Interviewer: How does a small helical binder cover a site where greasy leucines lie among charged arginines? The target is a 4Fe-4S Wbl-type domain-containing protein from Streptomyces.

Target sequence: MSRTHPTEPAPDPRFPFPHTTAPTRCRRDPALFDLGFGDLSGDTKKAAHKRLEAARRSCSACPVVTACLRWALVNEPLTAENVFAGTTPGQRRVLRRRLVDRLGPDWVDVLAARDQARRERAEAARYTPLPVAQARIVHLDRELHGPLRLLPQLTAEEQRLNRSRLEAGLKAA

Starting minibinder, 67 residues: MEEWEQYLDSEEDRRLARMAIDQIAKSVEEGDVEFIAWILKIAKSVNQSMYEVVNSEYQIIRLEKAL

In silico complex, binder last:
């Protein structure tokens, strides 16, 4: 017995749904990306947060994460209850507001033109390597986030010292 | 107000996270990848929630710029 989503609008055809041959967590574990699933499962607030962060981590490693965000921003009704590209529907509402402020009311048309230009450039530059700065950030994210291990417990004094160090560095900038 | 504020337990941590996120936005515009890396590293040394909030907002800022 198949389920359909009654009354859902069709996706905007100018934005193909992103596909990748790389394994993705959202295909293997779609419930992790369904924000309503935690309510149905009786998750505590802390458990729901951990589920959200696990989804966000998997999205940050996804090779199509930017295209996924673009698709989710454009197709609001289809994404209203889900994590896409490591973002919640509320975060996407903020992003849409900023897109309107920057690009005007026709921001979807602007993004469609940009996306088409990107596809044309990518076709022409088939073997472009990852920029050094982006590779550094991906590597750093893997180092800091790590696999599913918990961070070591820090004492309250260590945390206070590290708060002070962070604040001092931010002010010195 | 911001969704991430609910994941931090104290106003001190919310203030500090706000400062870090604001600086990350500037550093993304300036291309200062090493300062971003430092901020994320030290935020992780504060506690896991601080790191998760700051890094999540960094990822959104980075992706928004790429749209």
């Amino acid at each position: 017995m198949s389920r359909t989503h009654p009354t859902e609008p069709a996706p905007d055809p100018r934005f193909p749904f992103p596909h990748t041959t790389a394994p993705t967590r959202c295909r293997r574990d779609p419930a992790l990306f369904d924000l309503g699933f935690g309510d149905l499962s009786g998750d505590t607030k802390k458990a729901a947060h951990k589920r959200l962060e696990a989804a966000r981590r998997s999205c940050s490693a996804c090779p199509v994460v930017t295209a996924c965000l673009r698709w989710a921003l454009v197709n609001e009704p289809l994404t209203a209850e889900n994590v896409f590209a490591g973002t919640t529907p509320g975060q996407r509402r903020v992003l849409r507001r900023r897109l309107v402020d920057r690009l005007g009311p026709d921001w979807v048309d602007v993004l469609a033109a940009r996306d088409q230009a990107r596809r044309e450039r990518a076709e022409a530059a088939r073997y472009t390597p990852l920029p050094v700065a982006q590779a550094r950030i991906v590597h750093l994210d893997r180092e800091l986030h790590g696999p599913l291990r918990l961070l070591p417990q820090l004492t309250a004094e260590e945390q206070r010292l590290n708060r002070s160090r962070l604040e001092a560095g931010l002010k010195a900038a | 107000m911001e969704e991430w504020e609910q994941y931090l337990d104290s106003e001190e941590d919310r203030r500090l996270a706000r400062m870090a996120i604001d600086q990350i936005a500037k550093s993304v515009e300036e291309g200062d990848v090493e300062f971003i890396a430092w901020i994320l590293k030290i935020a992780k040394s504060v506690n896991q929630s601080m790191y998760e909030v700051v890094n999540s907002e960094y990822q959104i800022i980075r992706l928004e710029k790429a749209l």

Designer: It has to bury nonpolar surface while leaving nearby charges a partner or access to water. Every structure and binding outcome here comes from computed models of the complex, and none is measured.

Interviewer: The first step puts L63F and E64Y into the binder's helix 4. What happens?

Designer: L63 rests against target V65, T66 and L69, while E64 touches L95 and forms salt bridges with R98 and R102. Predicted binding is about the same, so the start remains the working design. F63 meets target S60 and V65, and Y64 lies along L95, R98, L99 and R102. Aromatic packing may offset the lost bridges.

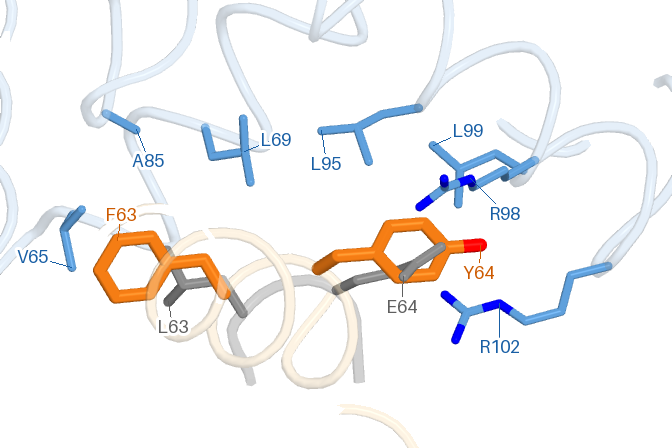
L63F and E64Y near target V65, L95, R98 and R102, with old side chains gray, new ones orange and target residues blue. Dashes in these pictures mark polar contacts in a single prediction; a bond that most other predictions lack is treated as absent in the text.

Interviewer: What about E34D, in helix 3?

Designer: E34 pairs with target R136. Shortening it makes no clear difference in silico, and it isn't kept. D34 forms the same salt bridge, so either acid seems to reach.

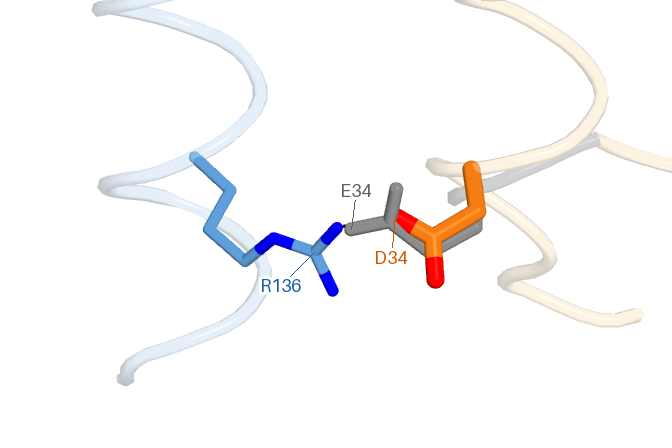
E34D beside target R136.

Interviewer: And Q48R with R62K, in helix 4?

Designer: Q48 has no consistent partner, and R62 only grazes target I137. The pair is predicted to boost binding and joins the working design. K62 forms a salt bridge with target D141, which plausibly outweighs placing R48 near the target's positive R57, though neither mutation is tested alone.

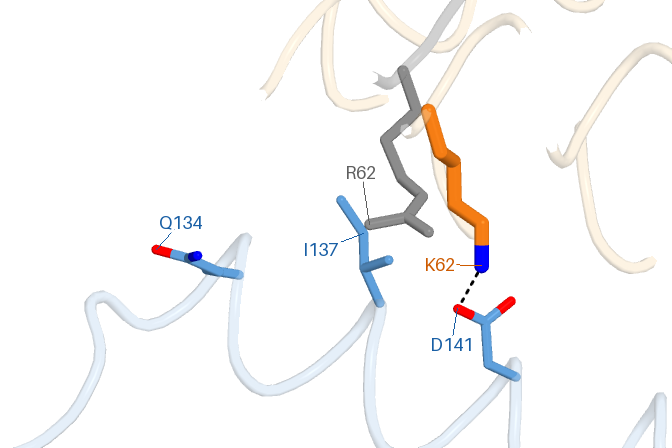
R62K near target I137 and D141.

Interviewer: How do A20V and L63E fare?

Designer: A20, in helix 2, brushes target L170, and L63 covers the V65, T66 and L69 patch. Predicted binding is far weaker, so both are dropped. V20 reaches target L166 and L170. E63 hydrogen-bonds to target T66 but leaves L69, and binder L67 loses L69 and L73. A charge on that largely nonpolar patch is the likelier culprit.

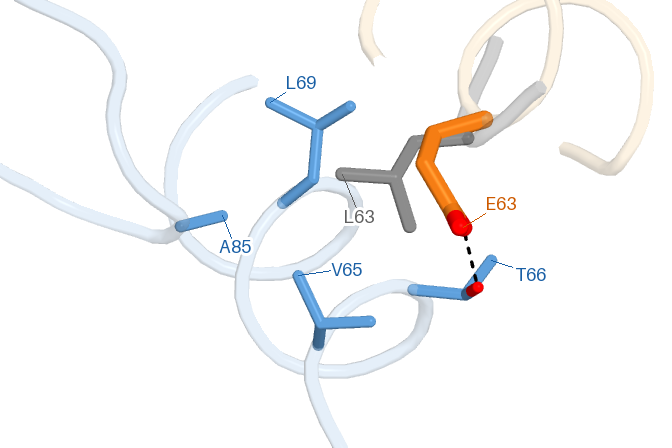
L63E among target V65, T66 and L69.

Interviewer: What does I42M do in helix 3?

Designer: I42 leans on target L166. The predictions hardly separate the two versions, so isoleucine stays. Methionine also touches target R165, but its flexibility may cancel any benefit.

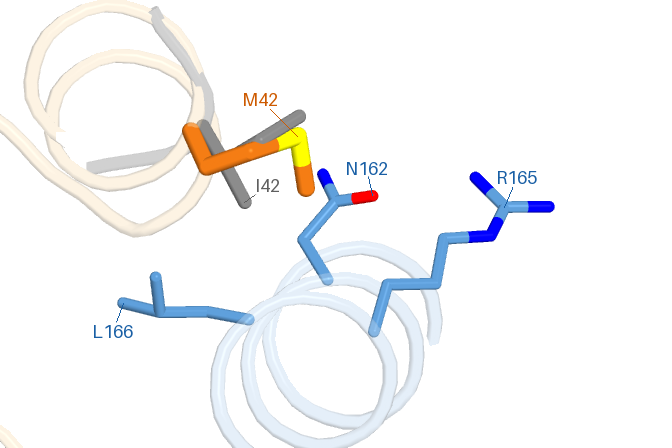
I42M near target N162, R165 and L166.

Interviewer: Then E12P with L40Q?

Designer: E12, in helix 2, skims target R163, and L40, in helix 3, sits against target L144. This variant is predicted to bind far worse and is discarded. Its placement is too uncertain to read contacts from. Proline could disturb the helix, or polar glutamine could spoil the leucine packing.

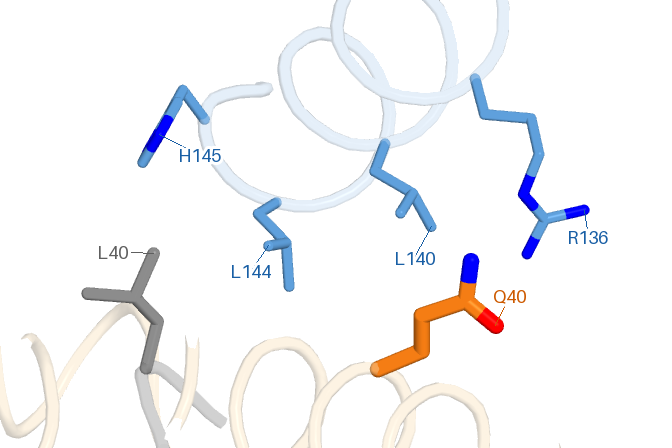
L40Q laid onto the earlier design's pose, near target L140 and L144.

Interviewer: What comes of D32N together with E34D?

Designer: D32 is a loop residue without a lasting target contact, and E34 bridges to target R136. The combination outperforms the working design in silico and replaces it. N32 still has no steady partner and D34 keeps the bridge, while binder F35, I36 and Y51 gain packing on target L170, L140 and L148, respectively. Since E34D alone is neutral in the starting design, D32N or the pairing may help indirectly, perhaps by settling helix 3.

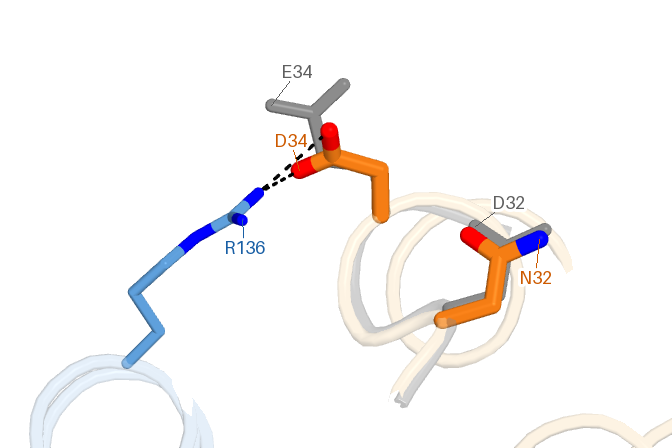
D32N and E34D with target R136.

Interviewer: And Q6E with D34T?

Designer: Q6, in helix 1, lies against target K45, and D34 holds the R136 bridge. Together the mutations are predicted to diminish binding, so neither stays. Both new side chains scarcely reach those partners. Threonine cannot form a salt bridge, which may explain part of the loss.

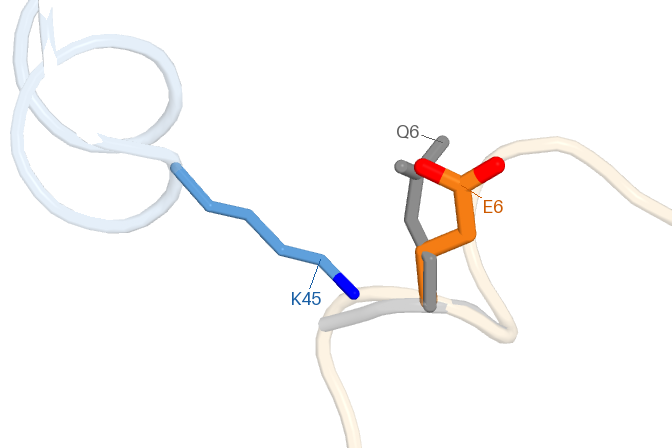
Q6E beside target K45.

Interviewer: What about Y7S and K62Y?

Designer: Y7, in helix 1, contacts target H49, and K62 pairs with target D141. The variant underperforms heavily in silico and is set aside. S7 hydrogen-bonds to H49, and Y62 shifts to target I137. These contacts probably cannot repay the loss of both ring packing and a charge pair.

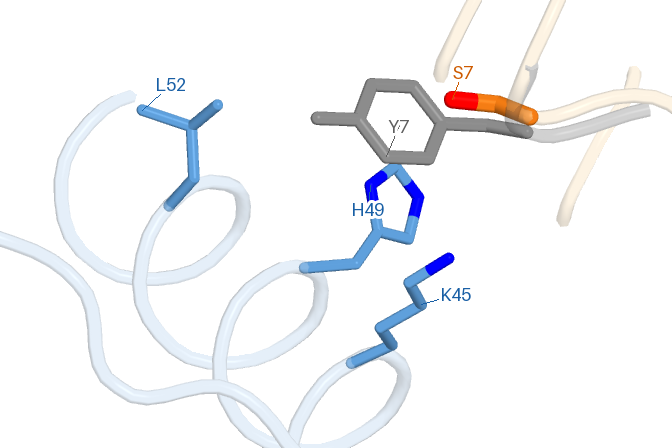
Y7S near target K45, H49 and L52.

Interviewer: How does F35Y with I60M compare?

Designer: F35, in helix 3, touches target L170 and A173, while I60, in helix 4, touches T87 and L95. Predicted binding is weaker, and the working design stands. Y35 trades L170 for a hydrogen bond to the backbone of target G169, and M60 adds target Q91. The cost could lie in taking a hydroxyl out of water or in ordering a flexible methionine.

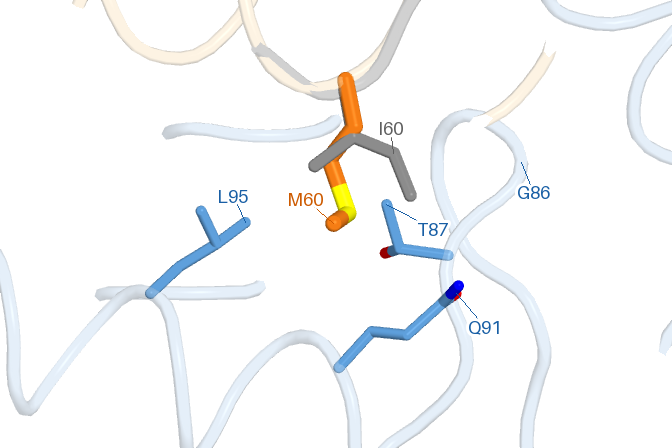
I60M among target T87, Q91 and L95.

Interviewer: And E12W with E64K?

Designer: E12 is at the edge of target R163, whereas E64 bridges to R98 and R102. The pair is predicted to diminish binding sharply and isn't adopted. W12 gains contacts with target R160, R163 and E167, but K64 loses both bridges and puts a positive charge beside R98. That reversal is the more plausible cause.

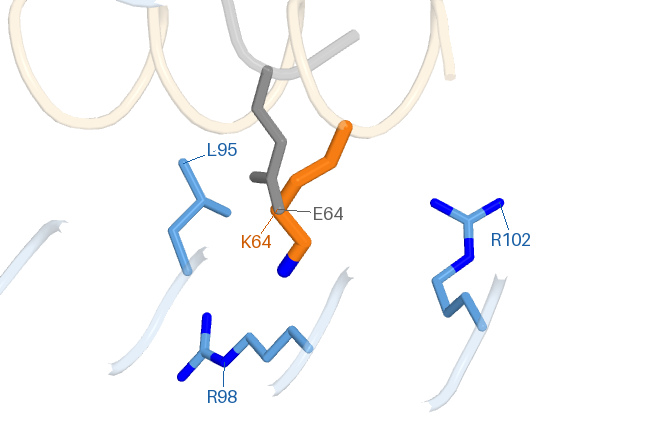
E64K near target L95, R98 and R102.

Interviewer: What does K44Q change in helix 3?

Designer: K44 rests on target L151. Predicted binding is essentially unchanged, so lysine remains. Glutamine makes the same contact, suggesting that the charge matters little here.

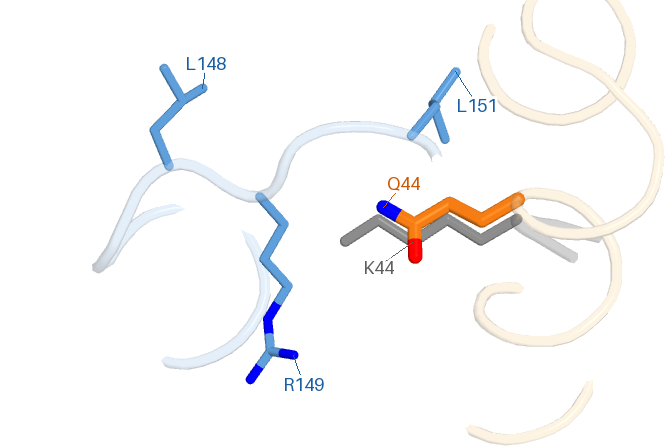
K44Q near target L148, R149 and L151.

Interviewer: And V46I, further along that helix?

Designer: V46 meets target N162 and R163. The isoleucine version is predicted to bind better and becomes the working design. It keeps both contacts and also reaches target L166. The extra carbon probably fills nonpolar space while preserving valine's branched shape.

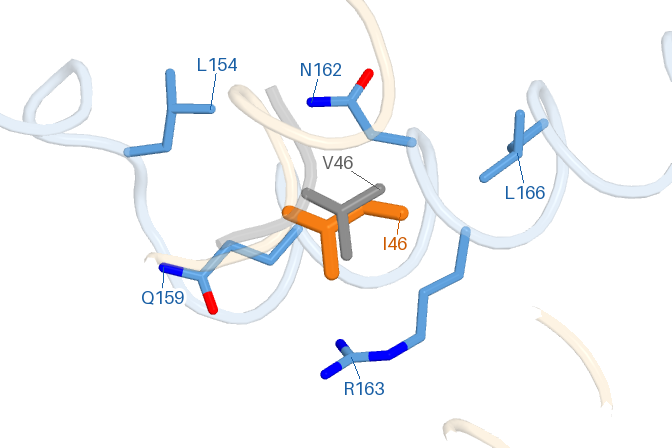
V46I among target N162, R163 and L166.

Interviewer: What follows from I46T with K62E?

Designer: I46 spans those three target residues, and K62 pairs with target D141. Predicted binding is much weaker, so both mutations are left behind. No reliable arrangement of the complex emerges. In principle, threonine offers less nonpolar surface, and glutamate could repel D141.

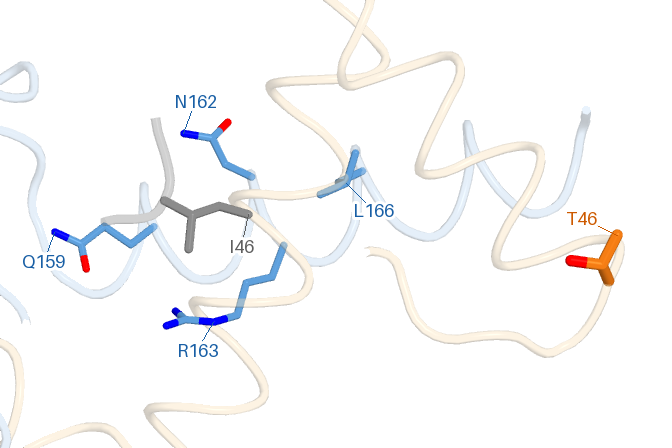
I46T laid onto the earlier design's pose, near target N162, R163 and L166.

Interviewer: And Q6A with I46M?

Designer: Q6 has packing and a backbone hydrogen bond with target K45, while I46 covers target N162, R163 and L166. This variant underperforms by a wide margin in silico and is dropped. A6 nearly loses K45, whereas M46 keeps the same partners. Lost helix 1 packing or a poorer methionine fit could be responsible, and the contacts don't settle which.

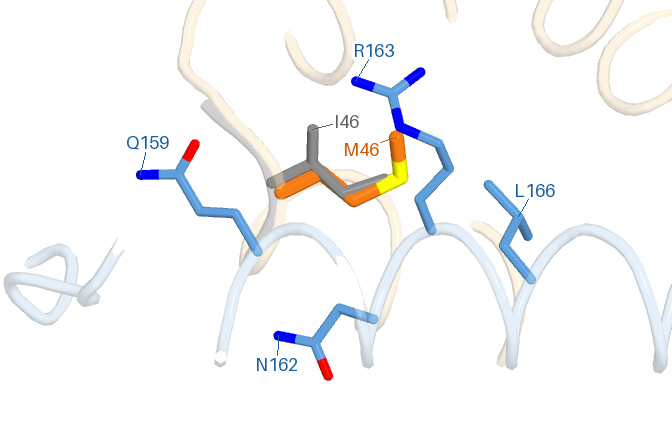
I46M near target N162, R163 and L166.

Interviewer: What about E29A, in helix 2?

Designer: E29 makes no persistent contact with the target. The step is neutral in silico and isn't carried forward. Alanine finds no partner either, as expected away from the interface.

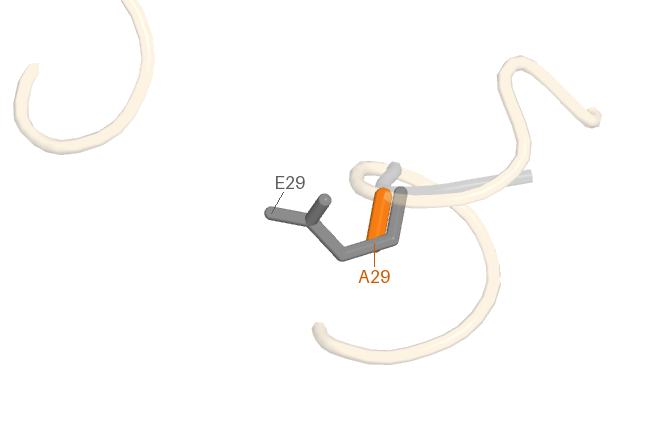
E29A, with no target residue close enough to draw.

Interviewer: Which design comes out best overall?

Designer: The one carrying D32N, E34D, V46I, Q48R and R62K. It is predicted to bind far better than the start, with a confidently modelled interface.

Final sequence: MEEWEQYLDSEEDRRLARMAIDQIAKSVEEGNVDFIAWILKIAKSINRSMYEVVNSEYQIIKLEKAL

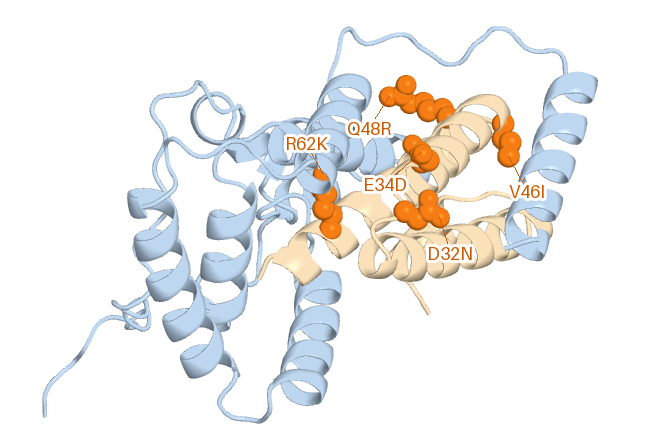
The whole final complex, with the target pale blue, the binder pale orange and side chains that differ from the start as orange spheres.

Interviewer: So what does this target want from a binder?

Designer: The predictions favor nonpolar side chains over its leucines. Binder L16, M19, W38, I39, I42 and I46 cover the stretch around target L166 and L170, with isoleucine preferred to valine at binder position 46. Binder L40, Y51 and Y58 meet target L144, while I60, L63 and L67 cover the region around L69 and L95. In helix 1, Q6 and Y7 lie against target K45 and H49.

Around that packing, they favor matched charges: an acid at binder position 34 for target R136, lysine at 62 for D141, and glutamate at 64 for R98 and R102, although tyrosine is tolerated there alongside L63F. They disfavor variants that reverse the charge at 62 or 64, put polar groups at 40, 46 or 63, or shrink 6 or 7. Each of those warnings comes from paired mutations, so the blame on any single position is an inference.